Designing a minibinder against TsaB

The surface this binder covers is mostly helical, a stretch of threonines and hydrophobic side chains bordered by loops, lysines and arginines. It belongs to TsaB, the dimerization subunit of the tRNA threonylcarbamoyltransferase complex, from Candidatus Kuenenbacteria. All structures and binding effects here are computed, not measured, and may be mistaken.

Target sequence: MILFINTASSENITLALLDGKGEILVKKKIAAKYKQSEKLLVGIDRLMGGRKNLKKLIGIIAVKGPGSFTALRIGITTANTMAFGLRIPVVGVTDGLLEKLIKEGVSNLKKAKVGNYVMPEYGAEPNITTKKQ

Starting binder, 81 residues: MLKITLERDGDTAKIYLNDGKQTLEIPLKLGDKEFEKLKEVAVENADDPDEKLDEMLDRVLKIIKELIEIMEKEEEKKEKQ

Computed backbone of the complex, before any changes:
Amino acid sequence: MILFINTASSENITLALLDGKGEILVKKKIAAKYKQSEKLLVGIDRLMGGRKNLKKLIGIIAVKGPGSFTALRIGITTANTMAFGLRIPVVGVTDGLLEKLIKEGVSNLKKAKVGNYVMPEYGAEPNITTKKQ
Amino acid sequence: MLKITLERDGDTAKIYLNDGKQTLEIPLKLGDKEFEKLKEVAVENADDPDEKLDEMLDRVLKIIKELIEIMEKEEEKKEKQ
């Protein structure tokens, strides 16, 4: 199974569970304005039908942008750290229509190696997050 | 074995997760309260000799929870400036 995570919007979390071919088994959209940290892991747990089923994952797809910088970081950090703990590949995709993102992500997973991680999209236009640090 | 390393420089920090085969680096912006909490989580979840996947997942999920709470508070600080 493949887990898809999209936190590009600060308003919503979109989660999907896919088969190995990329067909959607379950999809969930969670209203999460400023509560993404609270709702993301609970949402994944419910989507999977229990924490024990995380071991059935063979890859993770995370949206890396464009979108809210902090919201994206929450989703990316969750995806990367889960992939680390599960020792599975994780790949990034650029926000768009769900079916396109899934196709891109599944294709990227075929090339992916364990130990590589998703980075926020630095090549995108400057984000509204104030990164002048 | 899960090794957790923390580095801090002013209001920025990095957490490194290493299992002997891979390293994940996570940069953060945080204050003193958040850093002390992250240290507690790191100490509680590091240096476990148990190689069972179930216990590794439990530790990783606790770490994720703390990290994403820190990132959300980072955004709150920006709004108050």
């Amino acid at each position: 199974m493949i887990l898809f995570i999209n936190t590009a919007s600060s308003e919503n979390i979109t989660l999907a569970l896919l088969d190995g071919k990329g067909e959607i088994l379950v999809k969930k959209k969670i209203a999460a304005k400023y509560k993404q940290s609270e709702k993301l892991l609970v949402g994944i747990d419910r989507l999977m039908g229990g924490r024990k089923n995380l071991k059935k994952l063979i890859g993770i797809i995370a949206v890396k942008g464009p979108g809210s910088f902090t919201a994206l970081r929450i989703g990316i950090t969750t995806a990367n750290t889960m992939a680390f703990g599960l020792r599975i590949p994780v790949v990034g995709v650029t926000d768009g229509l769900l079916e396109k993102l899934i196709k891109e992500g599944v294709s990227n997973l075929k090339k992916a190696k364990v130990g590589n991680y998703v980075m926020p999209e630095y090549g995108a236009e400057p984000n509204i997050t104030t990164k002048k640090q | 074995m899960l090794k957790i390393t923390l580095e801090r420089d002013g209001d920025t920090a990095k957490i490194y997760l290493n299992d002997g085969k891979q390293t994940l680096e996570i940069p953060l912006k945080l204050g003193d309260k958040e850093f002390e909490k992250l240290k507690e989580v790191a100490v509680e979840n590091a240096d476990d000799p148990d190689e069972k996947l179930d216990e590794m997942l439990d530790r990783v999920l606790k770490i994720i929870k703390e990290l994403i709470e820190i990132m959300e508070k980072e955004e709150e600080k920006k709004e108050k400036q």

Each candidate is made from the current lead and compared with it, beginning with the starting binder. Target residues are always marked as such; all others are the binder's.

1. Problem: Is Q22→W/L53→W predicted to enhance, reduce or leave unchanged affinity for the target? Solution: Reduce, greatly. In the current lead, loop residue Q22 hydrogen-bonds to target Y117 and the backbone of target F84, while L53 in helix 2 rests against target K55. The candidate yields no reliable model of the complex. Tryptophan's bulk may be hard to accommodate at either site.

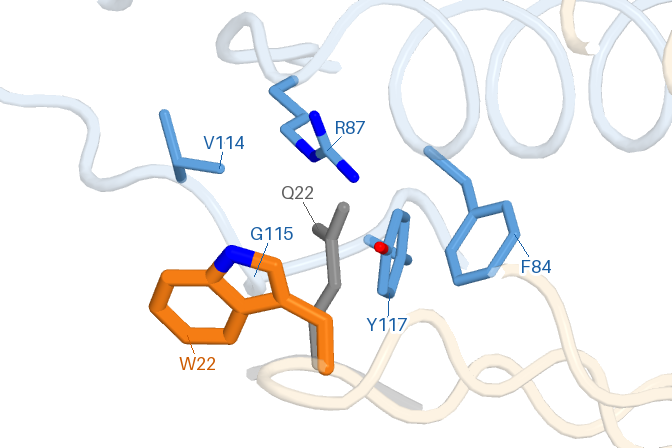
Q22→W near target F84, R87 and Y117, with the old side chain gray, the new one orange and target residues blue. In every panel, a dashed line is a polar contact in that particular model; the text counts only contacts that most of the models share.

2. Problem: Up, down or flat: predicted binding after K29→M/I64→K? Solution: Flat. Position 29, in strand 3, only grazes the target with either side chain. In helix 2, K64 keeps the contacts of I64 with target L41, T78, T81 and M82, perhaps because lysine's long hydrocarbon stem can stand in for a hydrophobic residue. The current lead stays.

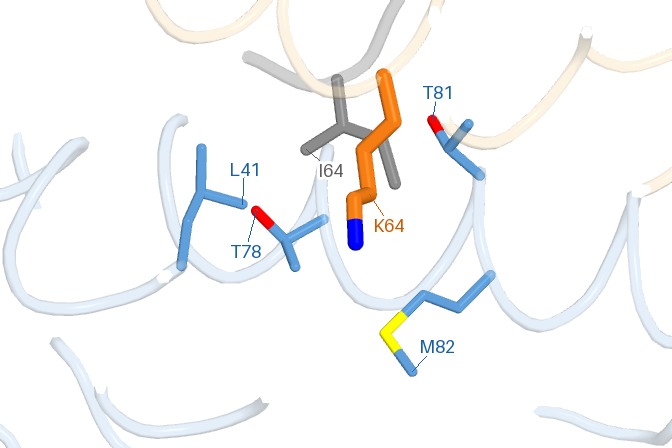
I64→K among target L41, T78, T81 and M82.

3. Problem: If I introduce L67→M/K78→W, does predicted binding go down? Solution: No, it holds steady. Both sit in helix 2. L67 lies against target T77, and the flexible methionine also reaches target T81, without evident benefit. Position 78 makes no lasting contact as lysine or tryptophan.

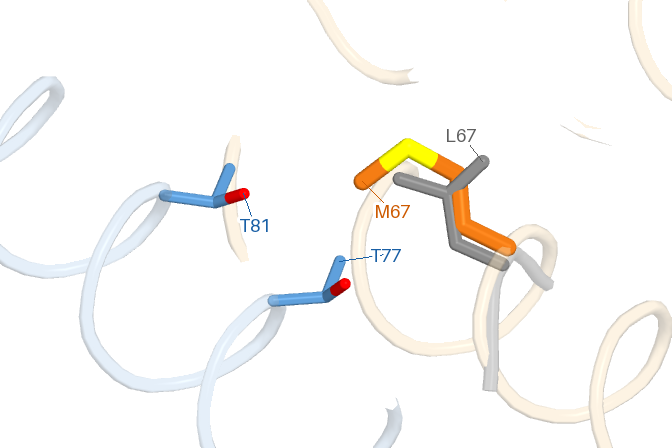
L67→M beside target T77 and T81.

4. Problem: Classify the predicted effect of D19→E/L24→V/E72→K on affinity. Solution: Strongly affinity-reducing. In the current lead, loop residue D19 forms a salt bridge with target R87, L24 in strand 3 nestles among target N80, T81, F84 and Y117, and E72 in helix 2 hydrogen-bonds to target Q36 and S37. The candidate cannot be placed with confidence. A longer acid, a shorter hydrophobe or a charge reversal near target K35 could each be responsible.

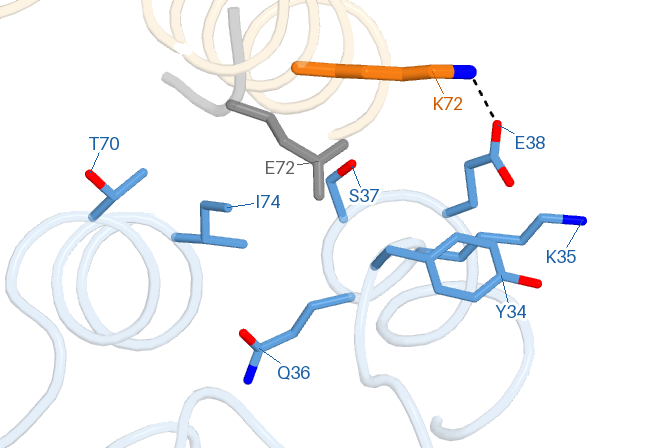
E72→K near target K35, Q36 and S37.

5. Problem: Does L17→F/I64→L move predicted binding up, down or neither? Solution: Up. Position 17, in strand 2, touches target F84 before and after, but now offers ring against ring. L64 keeps target L41, T78 and T81 and trades target M82 for T77, while V60 gains contact with target F84. Better hydrophobic fit is a plausible cause, though neither edit is isolated. This candidate becomes the current lead.

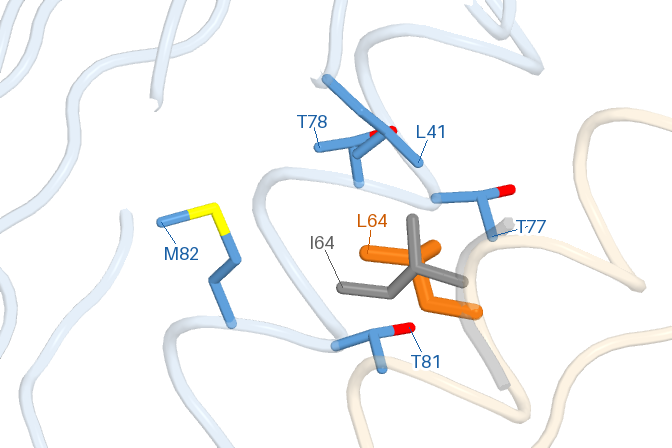
I64→L among target L41, T77, T78, T81 and M82.

6. Problem: With L24→M/L64→F, is binding expected to fall? Solution: Yes, steeply. Both leucines flank target T81 in the current lead, L24 also meeting target F84 and Y117, and L64 target L41, T77 and T78. No dependable bound arrangement emerges for the candidate. Both replacements are hydrophobic, which suggests that shape matters at one or both sites.

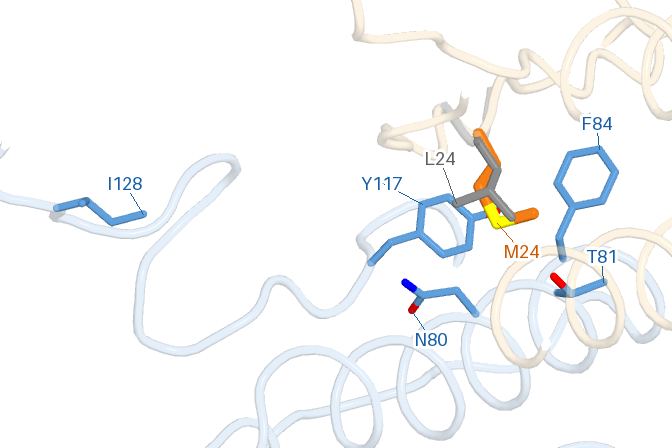
L24→M near target N80, T81, F84 and Y117.

7. Problem: Is T23→I/E76→K modelled as affinity-enhancing, affinity-reducing or neutral? Solution: Neutral. Position 23, in strand 3, merely brushes target Y117 as either residue. Position 76, in helix 2, has no steady partner on the target, which probably explains why a charge reversal passes unnoticed.

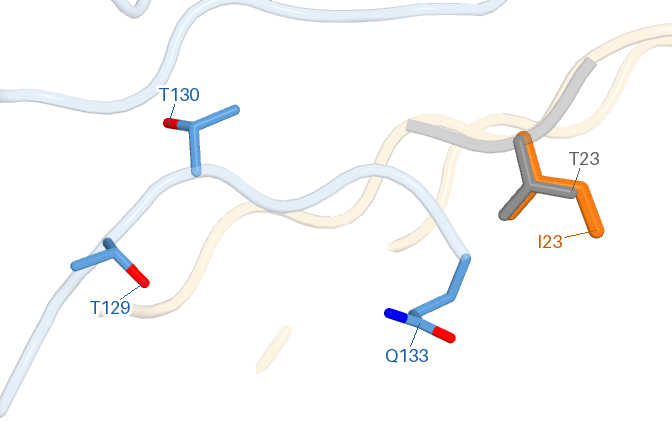
T23→I near target T129, T130 and Q133.

8. Problem: Up, down or flat: computed binding after P27→L/L67→F? Solution: Down. The backbone hydrogen bond from position 27, in strand 3, to target R73 survives, and F67 presses on target T77, which L67 only skims in the current lead. These contacts do not explain the loss. Losing proline's rigidity or fitting in a ring may carry a cost.

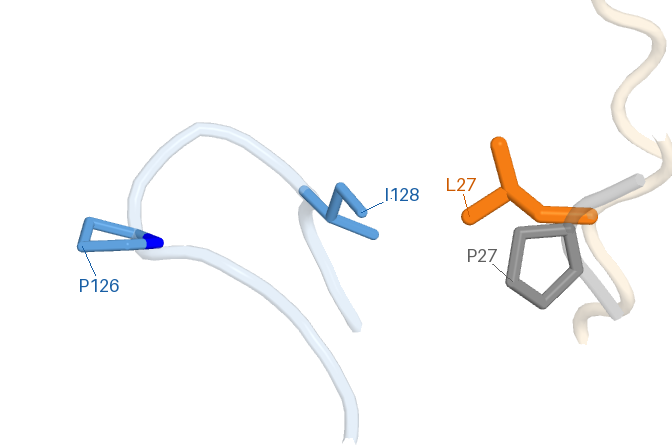
P27→L near target P126 and I128.

9. Problem: If I make Q22→N/L28→V/L30→V, does predicted binding drop? Solution: No, it stays about level. The shorter N22 gives up glutamine's hydrogen bonds but lies against target F84 and G115, so those bonds appear dispensable. Position 28, in strand 3, stays at the fringe of target R73, and loop position 30 has no lasting contact either way.

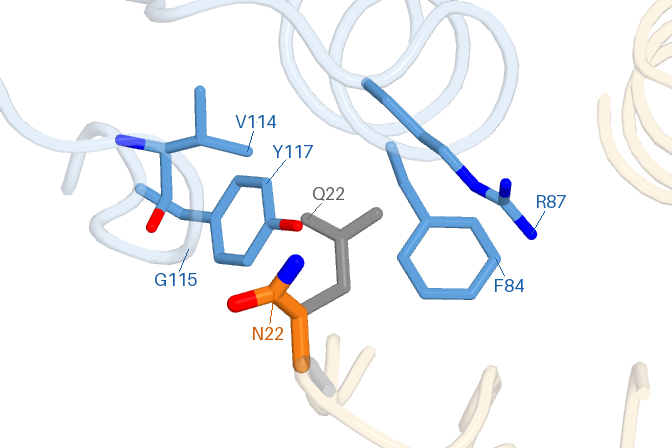
Q22→N near target F84, G115 and Y117.

10. Problem: Classify I26→N/E75→N by its predicted effect on affinity. Solution: Affinity-reducing. I26, in strand 3, sits against target T77, whereas asparagine makes only glancing contact with target T77 and T81. In helix 2, N75 still hydrogen-bonds to target T70, now through the target's backbone. K21 also comes close to the like-charged target R87. Lost hydrophobic cover, a lost negative charge and this repulsion may all contribute.

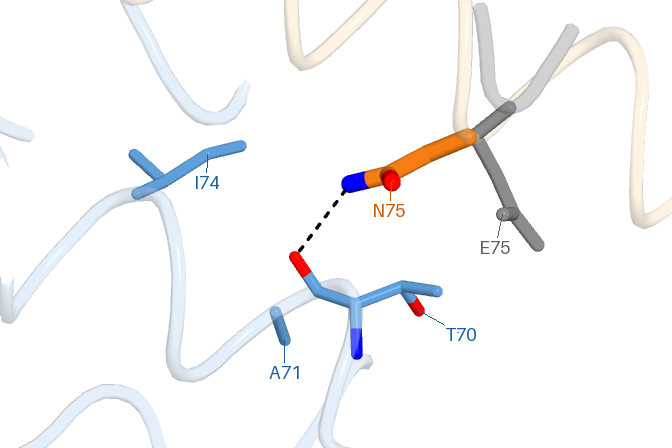
E75→N near target T70, A71 and I74.

11. Problem: Where does predicted binding go after Q22→M/D54→Q: up, down or nowhere? Solution: Down. M22 loses glutamine's hydrogen bonds and spreads over target F84, R87, V114 and G115. In helix 2, D54 forms a salt bridge with target K55, while neutral Q54 only skirts target R51, K52 and K55. Since candidate 9 tolerates losing those hydrogen bonds, the missing salt bridge is the likelier, though unproven, cause.

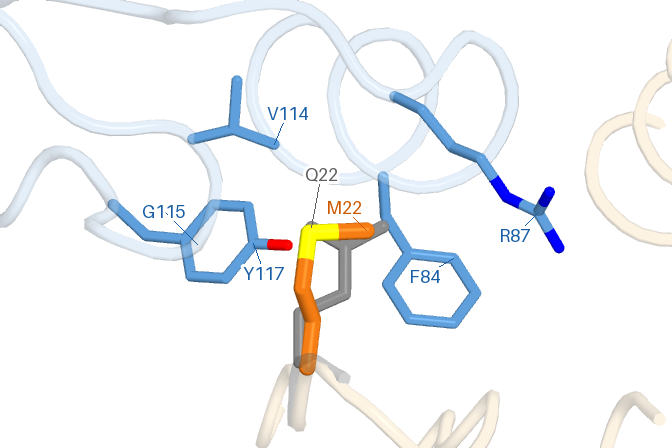
Q22→M near target F84, R87, V114 and G115.

12. Problem: Does Q22→V/I68→S lower predicted binding? Solution: Yes, sharply. In the current lead, I68 in helix 2 fills the space among target S37, L41, I74 and T77. The candidate has no trustworthy placement on the target. Small, polar serine would probably leave that space unfilled, though valine also removes the hydrogen bonds of Q22 and may strain its loop.

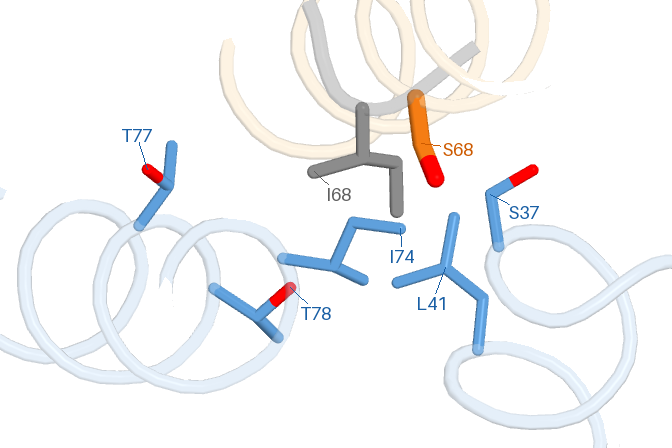
I68→S, laid onto the current lead's pose, among target S37, L41, I74 and T77.

13. Problem: Is L24→Q/M71→I expected to be affinity-enhancing, affinity-reducing or neutral? Solution: Affinity-reducing. Q24 gains a hydrogen bond to target T81 and keeps target N80 and Y117, but loses leucine's contact with target F84. In helix 2, I71 keeps methionine's contacts with target R73 and T77 but not I74. The new hydrogen bond may be poor payment for lost hydrophobic packing.

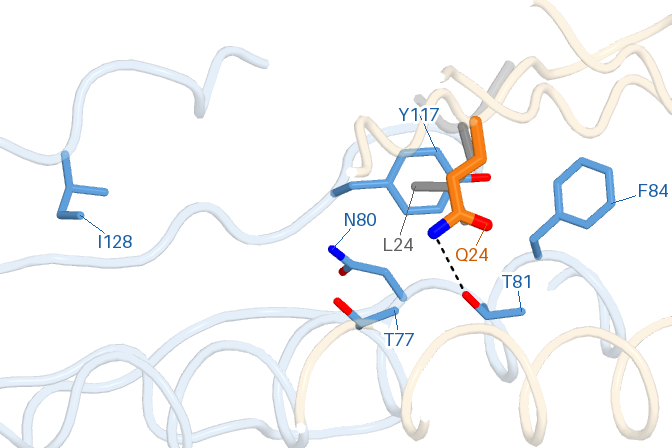
L24→Q among target N80, T81, F84 and Y117.

14. Problem: Up, down or flat: predicted binding after Q22→N/T23→I/V43→S? Solution: Up. N22 exchanges glutamine's hydrogen bonds for a place against target F84, V114 and G115. Position 23 still only grazes target Y117, and position 43, in helix 1, stays clear of the target. The first two edits each appear in an earlier neutral candidate, and the contacts do not account for the gain. All three carry forward into the current lead.

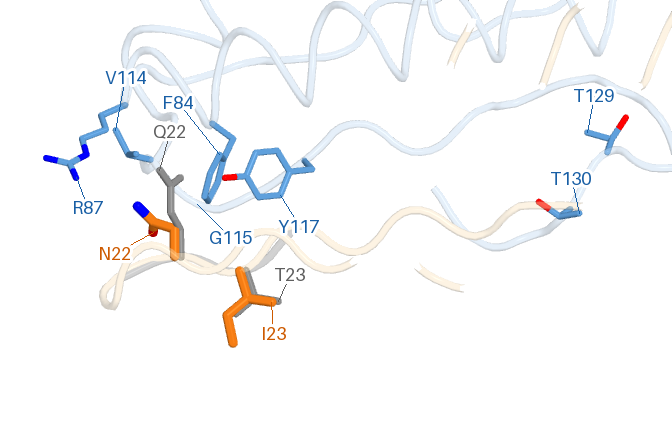
Q22→N and T23→I near target F84, V114, G115, Y117 and T129.

15. Problem: If I introduce D19→P/L53→I/E69→L, does modelled binding go down? Solution: Yes, a long way. L53 and E69, both in helix 2, lightly touch target R87 and S37 respectively, whereas D19 lies against target F84 and pairs with target R87. No credible complex is obtained. Proline removes that charge and constrains the loop, making it a reasonable suspect, but the other edits are not cleared.

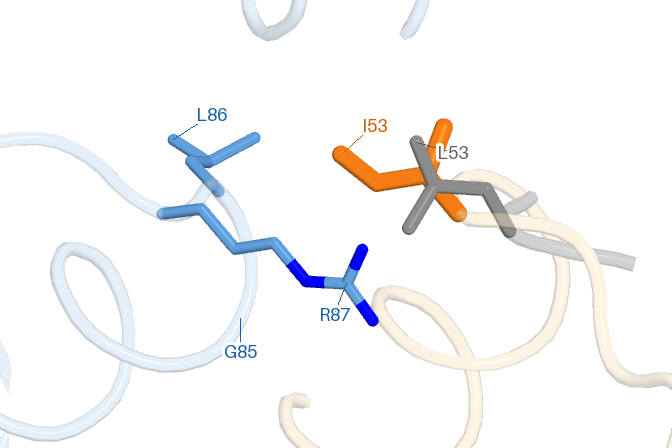
L53→I near target G85, L86 and R87.

16. Problem: Classify the computed effect of M56→Q/E74→M on affinity. Solution: Affinity-enhancing. Both lie in helix 2. M56 hardly reaches target R87, whereas glutamine's amide hydrogen-bonds to it. M74 gives up glutamate's salt bridge with target R73 and makes no lasting contact. Elsewhere, D54 gains a salt bridge with target R51, and E72 a hydrogen bond to the backbone of target S37. These polar gains may outweigh the loss, though neither edit can take sole credit. This becomes the current lead.

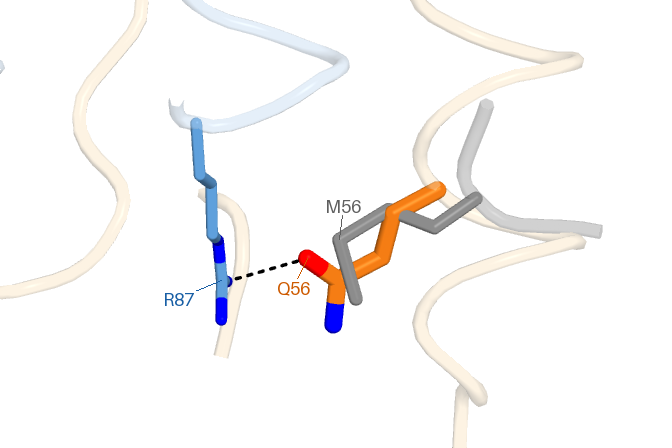
M56→Q beside target R87.

17. Problem: Is predicted binding higher, lower or level after E25→K/V60→S/L64→S? Solution: Much lower. E25, in strand 3, has no steady target contact. V60, in helix 2, covers target T81, F84 and G85, and L64, a turn along, covers target L41, T77, T78 and T81. The candidate finds no convincing bound position, probably because the serines strip hydrophobic bulk from the middle of the interface.

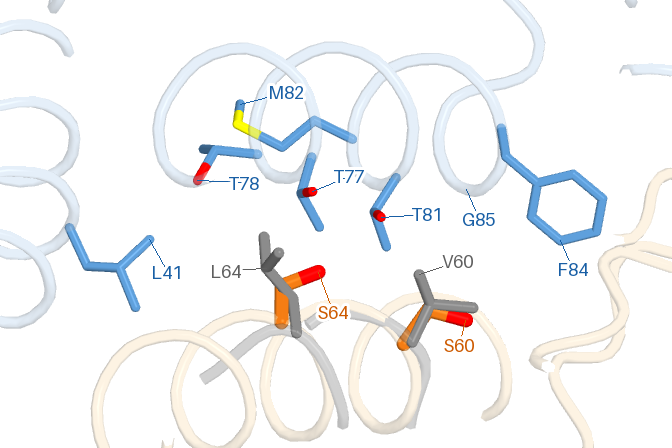
L64→S and V60→S, laid onto the current lead's pose, near target L41, T77, T78, T81, F84 and G85.

18. Problem: Does K21→E/N45→D weaken predicted binding? Solution: No, it holds steady. Both are loop positions without lasting target contact before or after, so the added negative charge apparently finds no partner. The current lead stays.

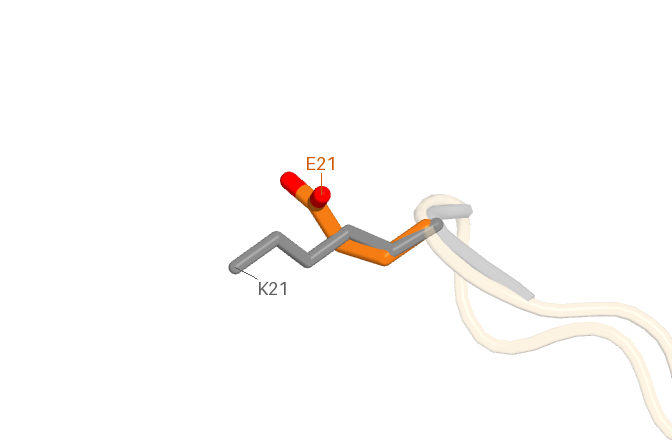
K21→E, with no target residue close enough to be drawn.

19. Problem: Is L57→V/L64→F predicted to enhance affinity, reduce it or be neutral? Solution: Reduce it, greatly. L57, in helix 2, reaches target R51, G85 and L86, while the shorter valine keeps only target L86. F64 trades target T77 for M82. D54 also loses its salt bridge with target R51, and I68 its contact with target I74. The rigid ring may dislodge the helix, which would fit candidate 6, although F64 is never tested alone.

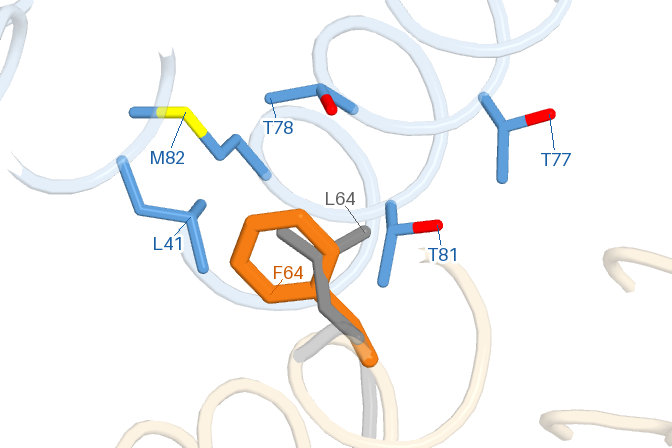
L64→F among target L41, T77, T78, T81 and M82.

The best design overall is candidate 16, which carries L17→F/Q22→N/T23→I/V43→S/M56→Q/I64→L/E74→M. It is predicted to bind far better than the starting binder, with a confidently modelled interface.

Final sequence: MLKITLERDGDTAKIYFNDGKNILEIPLKLGDKEFEKLKEVASENADDPDEKLDEQLDRVLKILKELIEIMEKMEEKKEKQ

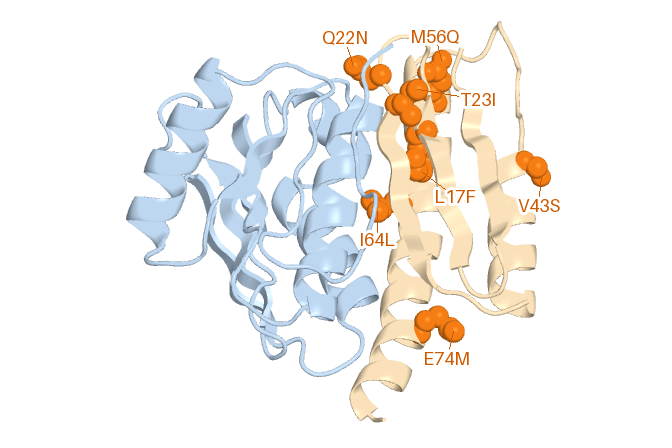
The whole final complex, with the target pale blue, the binder pale orange and side chains that differ from the start as orange spheres.

The predictions favor a hydrophobic core laid along target L41, I74, T77, T78, T81, F84 and L86. Helix 2 supplies L57, V60, L64, I68 and M71, and the strands add F17 and L24 at target F84 and I26 at target T77. Position 64 fares best in designs with leucine, and tolerates isoleucine or even lysine, but fares badly in those with phenylalanine or serine. Every candidate that replaces L24 is predicted to bind less well.

Around that core, the predictions favor acids and hydrogen-bonding side chains: D19 and Q56 for target R87, D54 and D58 for the basic patch at target R51 and K55, E72 for target K35 through S37, and E75 for target T70 and R73. Position 22 does best with an amide, while positions 21, 45, 76 and 78 seem to accept change with little effect.

Because edits always come in groups, the cautions are inferences too. The predictions argue against shrinking core residues or making them polar, against large rings at positions 22, 53, 64 and 67, and against disturbing the acids at 19, 54, 72 and 75.